The target is bacterial dihydrofolate reductase.

Target sequence: MIASIVAYDRNRTIGNHGDIPWQGKMRADARYFRDMTLGHPVIMGRGTYEAMGRLLPGRPNIIVTHHNLSVDGGIIVKSLQDAYREANKFDDTVFVIGGGQIYEAAMETIDTIYATEMDAHTEGDAHFPAIDLTKWREISREHHDADEQNIYNYDFVEYTRIYKNTE

Starting minibinder sequence: SVDYYYEDRFIAAQQKKDYAKVLDVHEAAIKSGLLSRSYKKRLAKQLRTFIALGPEEYKGRAREILAMVEKALQ

Here is the predicted structure of the unmutated complex.
């Protein structure tokens, strides 16, 4: 399985100048991300790596960039296809974690989208691609209200690709 | 849960690049006998990643802990 995992607001905003608008204010999303990805390869663009400032523990970290980059303990590749090849050396389940350009490029290759859909409008310049419901089916939605650790209402949503059979 | 107790601790250690502590936590986790089967499977994957990508001086110990995990999964 190759999946994108993402959190976005009502306008599919995922970032603002390299920052996450809800950073540190949505603990359930941070926990969900860890629970889903821990032990599996994660694929990201250079901008996402730089915004995190470190490798994610307990996971092979694969960074897609054409820049001359060396990260001790990280895997640097120049294309998404090379990222999938490197990731599959470790596990069959692979997560694409952003940013916007990597999410866009991955839309043609992923099988599944794990989305945290936040009931919010935030300022941002990075977005997740539109999810075309003729190509993607929502298979689950788990609603959660805001609380002391989560400033917005949110849903954990799973989308799967619709495969057309020739009959 | 017991699984989150050990996860939180090894993640905190690895963020500080305290690889000895990372392996201390992993070893304590498997020796506890309390981990779920799904956690043990993830731990095996994390140890294989550590052996492949981590610092050389810790890989021998990582292999020993992996052997404990693999035995517990049999």
């Amino acid at each position: 399985m190759i999946a994108s995992i993402v959190a976005y607001d009502r306008n599919r905003t995922i970032g603002n100048h390299g920052d996450i608008p809800w950073q540190g204010k949505m603990r359930a999303d941070a926990r969900y991300f860890r629970d889903m990805t821990l032990g599996h390869p994660v694929i990201m663009g250079r901008g996402t790596y730089e915004a995190m400032g470190r490798l994610l523990p307990g996971r092979p970290n694969i960074i897609v960039t054409h820049h001359n980059l060396s990260v001790d303990g990280g895997i640097i590749v120049k294309s998404l296809q090379d990222a999938y090849r490197e990731a599959n050396k470790f596990d069959d389940t692979v997560f694409v974690i952003g940013g916007g350009q990597i999410y866009e490029a991955a839309m043609e290759t992923i099988d599944t989208i794990y989305a945290t859909e936040m009931d919010a409008h935030t300022e941002g310049d990075a977005h997740f691609p539109a999810i075309d419901l003729t190509k993607w089916r929502e298979i689950s939605r788990e609603h959660h209200d805001a609380d002391e650790q989560n400033i917005y209402n949110y849903d954990f949503v799973e989308y799967t690709r619709i495969y057309k059979n020739t009959e | 849960s017991v699984d989150y107790y050990y996860e939180d601790r090894f993640i905190a250690a690895q963020q500080k690049k305290d690889y000895a502590k990372v392996l201390d936590v992993h070893e304590a986790a498997i020796k506890s006998g309390l981990l779920s089967r799904s956690y043990k499977k993830r731990l095996a994957k994390q140890l294989r990643t550590f052996i492949a990508l981590g610092p050389e001086e810790y890989k021998g110990r990582a292999r020993e802990i992996l052997a404990m995990v693999e035995k517990a999964l049999q």

Nothing here is measured: every structure and every effect on binding is a prediction.

## Variant 1: Tyr4Arg

The Tyr4Arg variant's predicted grip on the target is far looser than before. In the binder's first helix, Tyr4 rests against the target's Arg31 and Asp35 and hydrogen bonds to the aspartate. With arginine there, the binder cannot be placed reliably. Repulsion from Arg31 or the loss of the ring could be responsible. The starting sequence remains the working design.

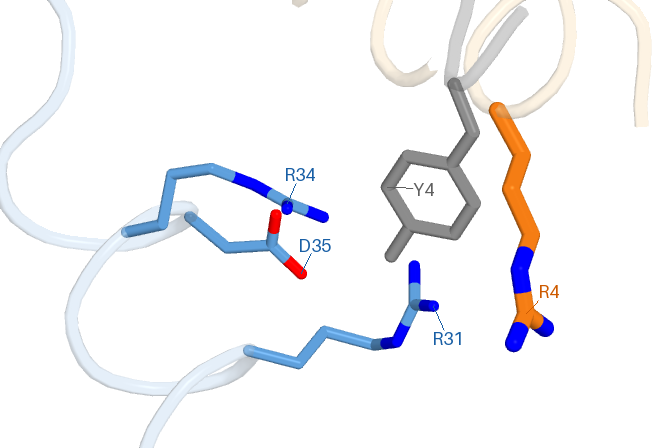
Tyr4Arg, with the old side chain in gray, the new one in orange, and target residues Arg31, Arg34 and Asp35 in blue. Only one of the repeated predictions is pictured each time, with dashes for its possible hydrogen bonds; only those that persist from model to model count as bonds in the text.

## Variant 2: Tyr4Lys

Modelled against the target, Tyr4Lys shows a large loss in affinity. Lysine also trades the ring for a flexible, positive side chain near the target's Arg31, and no dependable bound structure emerges. It could in principle pair with target Asp35, but that apparently does not make up for the tyrosine in this design.

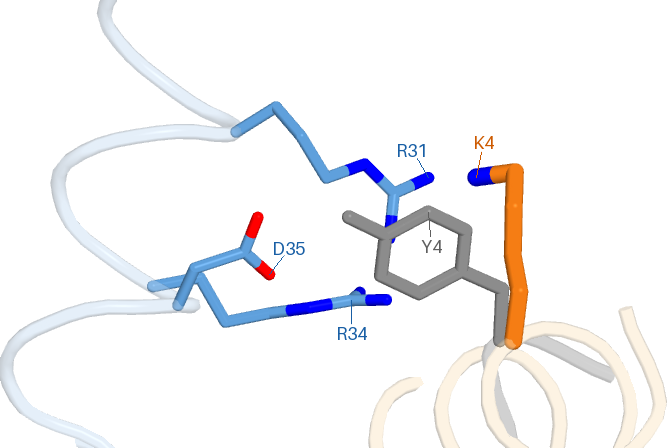
Tyr4Lys, overlaid on the earlier design's pose, with target Arg31, Arg34 and Asp35.

## Variant 3: Gln15Tyr

Set against the working design, Gln15Tyr is predicted to be a much stronger binder. Gln15, further along the first helix, touches only Arg54 in a target loop. Tyrosine keeps that contact and also reaches the target's Pro57. Aromatic rings sit well against both arginine and proline, so broader packing is the likely source of the gain. Tyr15 joins the working design.

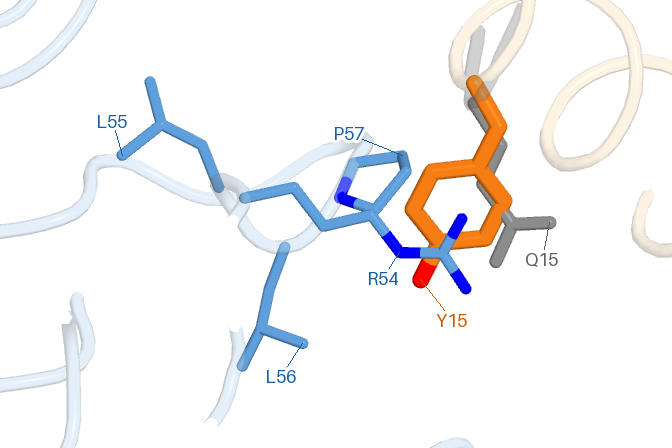
Gln15Tyr beside target Arg54, Leu55, Leu56 and Pro57.

## Variant 4: Asp8Ser

The Asp8Ser variant is expected to bind far less strongly than the working design. Asp8, in the first helix, forms a salt bridge with the target's Arg34. Serine is neutral and shorter, so it may fail to reach that arginine, although the variant's position on the target is too uncertain to tell.

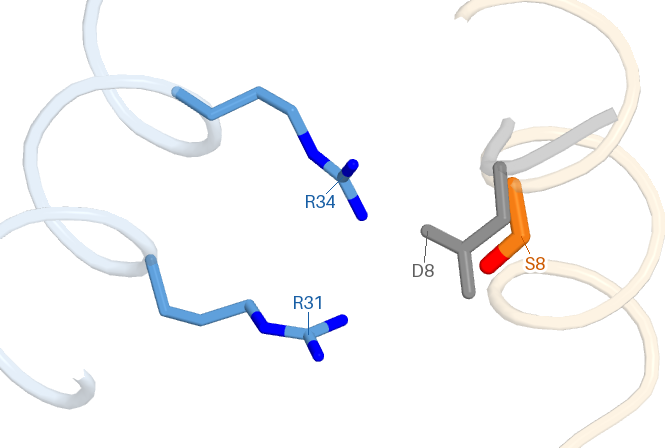
Asp8Ser, superimposed on the earlier pose, with target Arg31 and Arg34.

## Variant 5: Ile11Met

Relative to the working design, Ile11Met is predicted to bind worse. Both side chains reach from the first helix to the target's Arg34 and Pro57, and the binder's Phe10 even picks up a contact with Pro57. The contacts therefore do not explain the loss. Perhaps flexible methionine costs more to hold still than branched isoleucine. Ile11 stays.

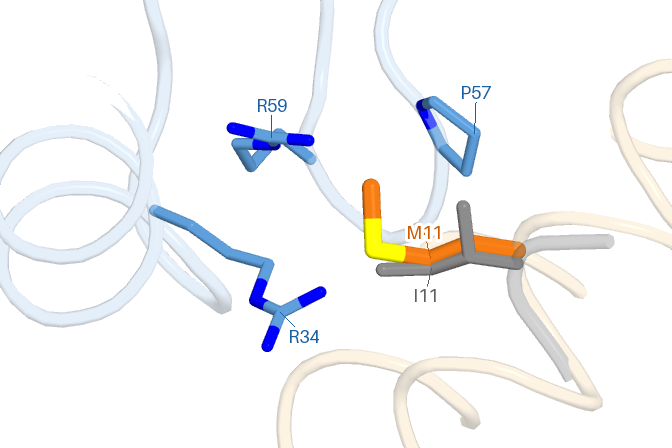
Ile11Met among target Arg34, Pro57 and Arg59.

## Variant 6: Leu53Phe

With Leu53Phe, the modelled grip is much looser. Leu53, in the binder's third helix, nestles against a largely nonpolar patch formed by the target's Pro60, Gly73, Ile75 and Phe90. The variant has no trustworthy placement. Phenylalanine is also hydrophobic, which suggests that the trouble lies in the size or shape of its rigid ring.

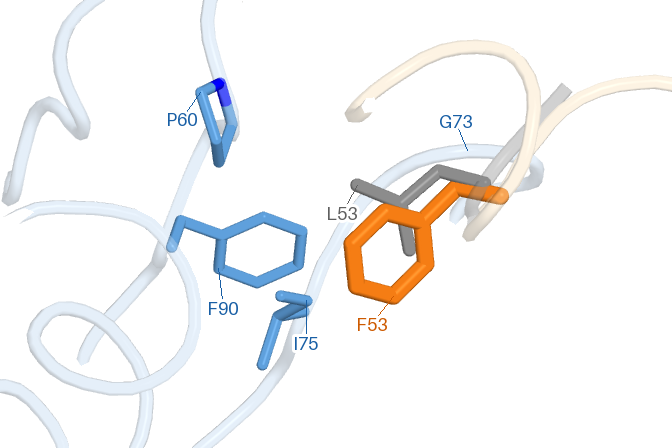
Leu53Phe, laid onto the earlier pose, with target Pro60, Gly73, Ile75 and Phe90.

## Variant 7: Glu7Phe

Glu7Phe brings a large loss in computed affinity. Glu7, in the first helix, makes a salt bridge with the target's Arg34 and touches its Leu38, but also lies near the like charge of its Asp35. Phenylalanine would remove both the attraction and the repulsion, and it leaves the binding arrangement unresolved. The salt bridge plausibly matters more, though the ring may also fit poorly.

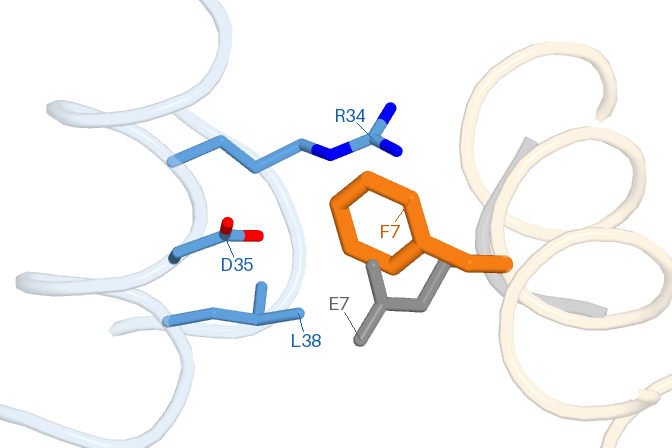
Glu7Phe, overlaid on the earlier pose, with target Arg34, Asp35 and Leu38.

## Variant 8: Asp8Tyr

Compared with the working design, Asp8Tyr is a far weaker binder in the prediction. The swap removes the charge that pairs with the target's Arg34, and no convincing complex results. Tyrosine suits the arginine beside binder position 15, but this site seems to prefer a compact polar group to a bulky ring.

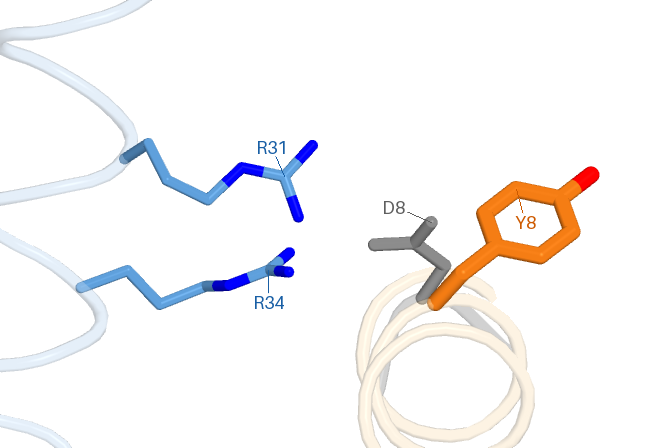
Asp8Tyr, placed on the earlier pose, near target Arg31 and Arg34.

## Variant 9: Tyr15Arg

The Tyr15Arg variant is computed to bind much less strongly than the working design. The new arginine still leans on the target's Arg54, but it loses tyrosine's contact with target Pro57 and brings like charges together. Both changes probably contribute, and Tyr15 is kept.

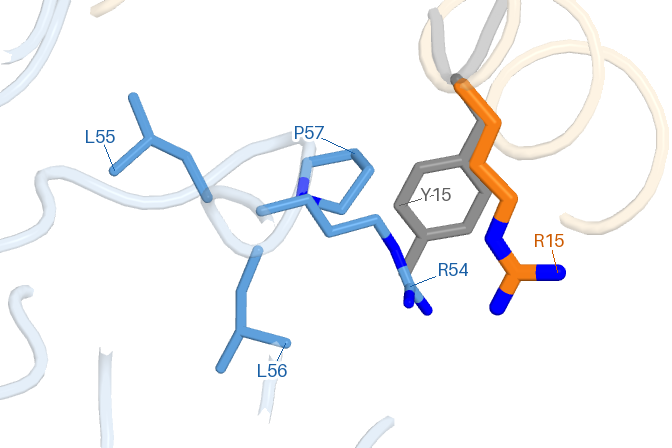
Tyr15Arg alongside target Arg54, Leu55, Leu56 and Pro57.

## Variant 10: Thr49Arg

Next to the working design, Thr49Arg is expected to bind far worse. Thr49 is a small third-helix residue lying against the target's Pro60. With arginine, the binder's placement becomes unreliable. A long, charged side chain may be hard to accommodate here, particularly with the target's Arg59 nearby.

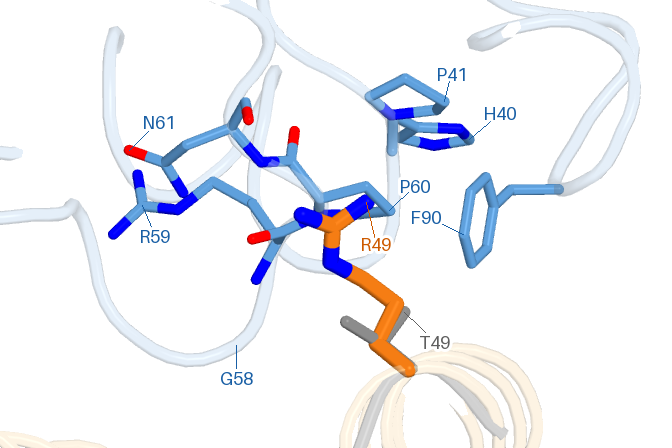
Thr49Arg, superimposed on the earlier pose, with target residues including His40, Arg59, Pro60 and Phe90.

## Variant 11: Gln46Ile

The Gln46Ile variant's predicted grip is far tighter than before. From the third helix, isoleucine touches the same target residues as glutamine, Leu38 and Gly58, but offers them a wholly nonpolar side chain.

New contacts appear around it. The binder's Arg42 meets target Leu38 and hydrogen bonds to the backbone of target Asp35, while the binder's Thr49 now reaches target Arg59. A better hydrophobic match may let the whole helix settle in. The working design now carries Ile46 along with Tyr15.

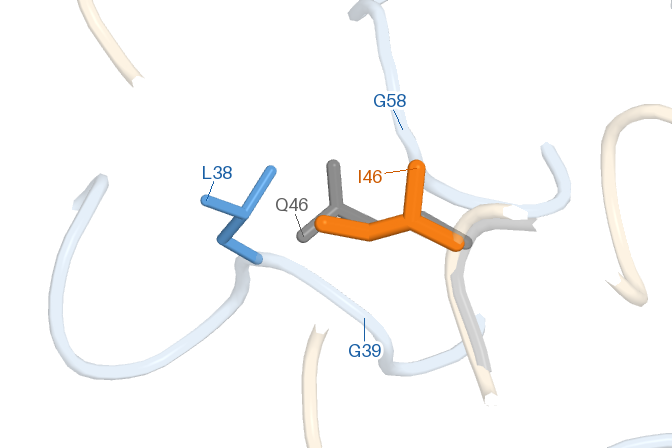
Gln46Ile next to target Leu38, Gly39 and Gly58.

## Variant 12: Leu53Tyr

Assessed against the target, Leu53Tyr gives a steep drop in predicted affinity. Where leucine fits against the target's Pro60, Gly73, Ile75 and Phe90, tyrosine yields no well-defined complex. As with phenylalanine, the ring may be too bulky, and its hydroxyl could be an added burden on a nonpolar surface.

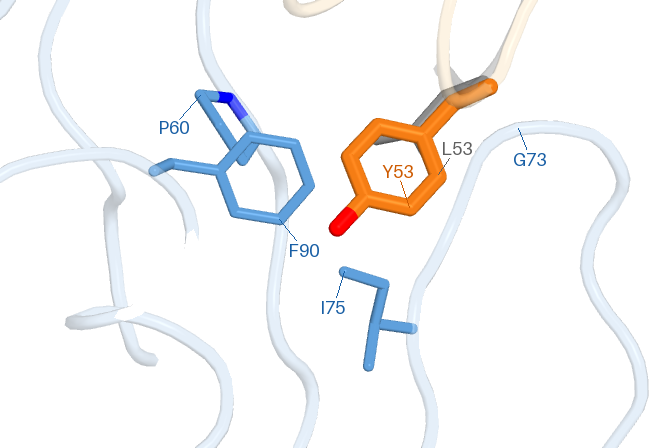
Leu53Tyr, overlaid on the earlier pose, with target Pro60, Gly73, Ile75 and Phe90.

## Variant 13: Tyr4Arg in a new background

Set against the working design, which now has Tyr15 and Ile46, Tyr4Arg is predicted to be a roughly equivalent binder. Arginine keeps the contact with the target's Arg31 and replaces the hydrogen bond to its Asp35 with a salt bridge. It also sits near the positive charges of target Arg31 and Arg34, so attraction and repulsion may about cancel.

The same swap is very costly in the starting design. Possibly the better packing elsewhere now holds the binder in place and makes the ring less important. With no clear gain, Tyr4 stays.

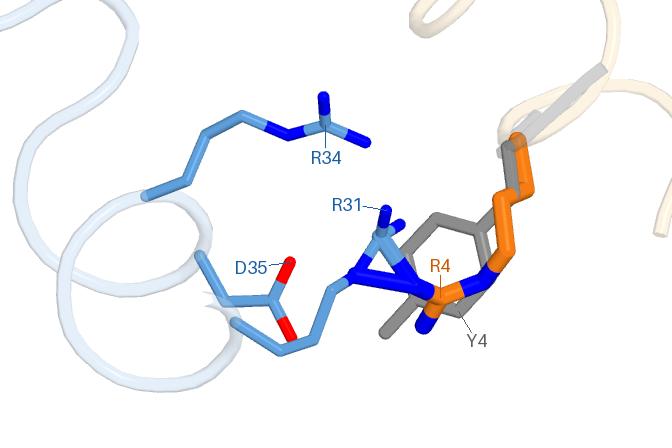
Tyr4Arg facing target Arg31, Arg34 and Asp35.

## Variant 14: Asp8Asn

The Asp8Asn variant is expected to bind about as strongly as the working design. Asparagine is nearly the same shape as aspartate, and it exchanges the salt bridge to the target's Arg34 for a hydrogen bond. A well-placed polar contact thus seems to be enough here, even without a charge. Serine and tyrosine were tried without Ile46, however, so the comparison with them is imperfect. Asp8 is retained.

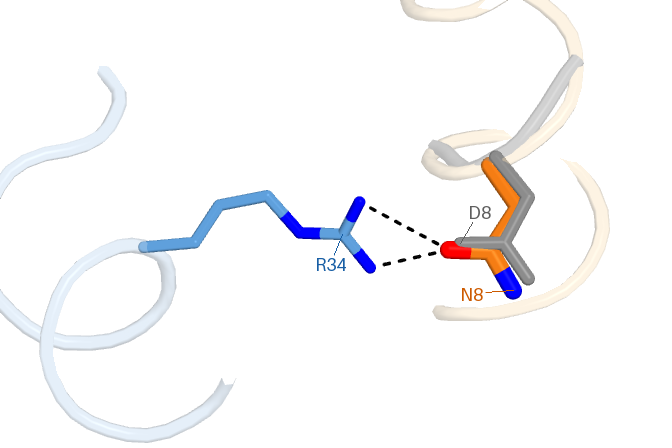
Asp8Asn with target Arg34.

## Variant 15: Gln14Ile

Relative to the working design, Gln14Ile is predicted to bind much worse. Gln14, in the first helix, lies against the target's Pro57, and the variant cannot be positioned with any certainty. The old contact does not explain this, since isoleucine should suit a proline neighbor. Glutamine's longer reach or polar tip may matter here in a way it does not at binder position 46.

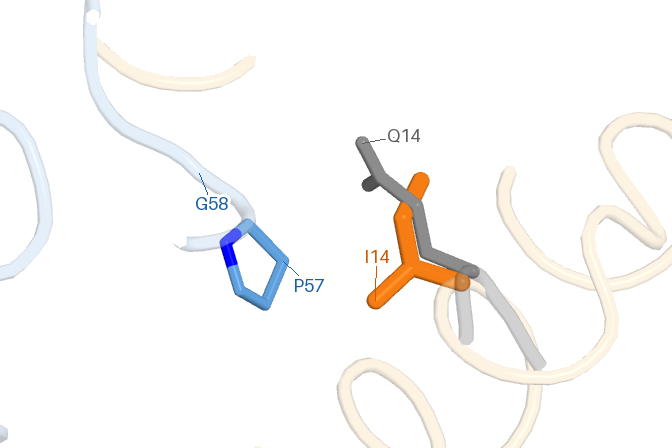
Gln14Ile, laid onto the earlier pose, with target Pro57 and Gly58.

## Variant 16: Leu53Phe in a new background

With Ile46 present, the Leu53Phe variant's modelled grip is again far looser than the working design's. Leucine's fit against the target's Pro60, Gly73, Ile75 and Phe90 gives way to an uncertain placement. The gain elsewhere on the third helix does not rescue the swap, which supports the idea of a local shape mismatch.

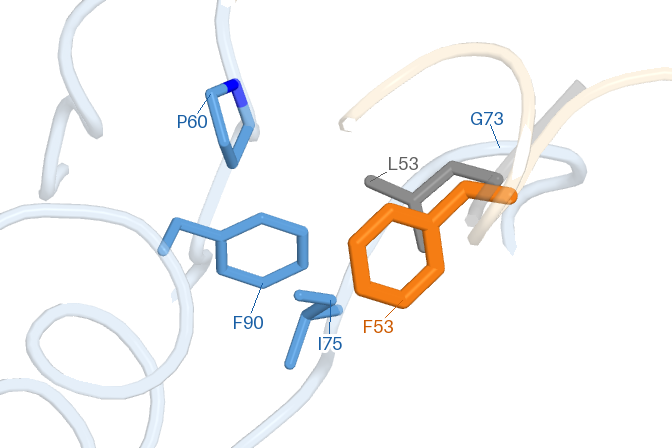
Leu53Phe, superimposed on the earlier pose, beside target Pro60, Gly73, Ile75 and Phe90.

## What this target wants

The best design of the series carries Gln15Tyr and Gln46Ile, and is predicted to bind far better than the start.

Final sequence: SVDYYYEDRFIAAQYKKDYAKVLDVHEAAIKSGLLSRSYKKRLAKILRTFIALGPEEYKGRAREILAMVEKALQ

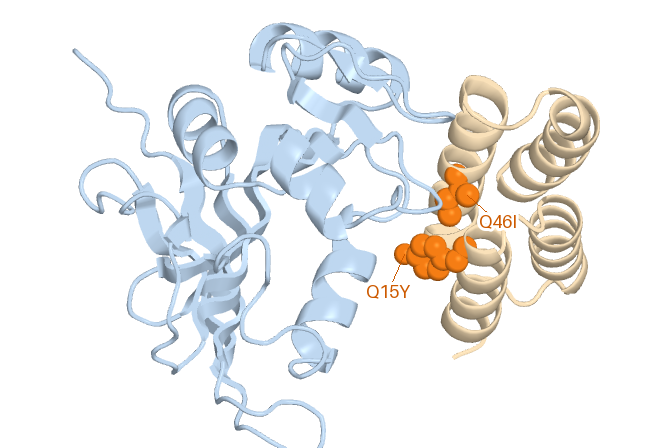
The whole final complex, with the target in pale blue, the binder in pale orange and the side chains that differ from the start as orange spheres.

Along the binder's first helix, the predictions favor polar partners for the target's charged helix. Tyr4 meets target Arg31 and Asp35, while Glu7 and Asp8 pair with target Arg34. Further along, they favor packing around target Pro57, with branched Ile11, Gln14 and an aromatic Tyr15 that also touches target Arg54.

On the third helix, they favor modestly sized side chains: nonpolar Ile46 against target Leu38 and Gly58, small Thr49 against target Arg59 and Pro60, and aliphatic Leu53 on the patch around target Ile75 and Phe90.

The predictions argue against aromatic rings at binder positions 7, 8 and 53, arginine at 15 or 49, lysine at 4, serine at 8, methionine at 11 and isoleucine at 14. Arginine at 4 and asparagine at 8 are each tolerated with Tyr15 and Ile46 in place, but neither improves predicted binding.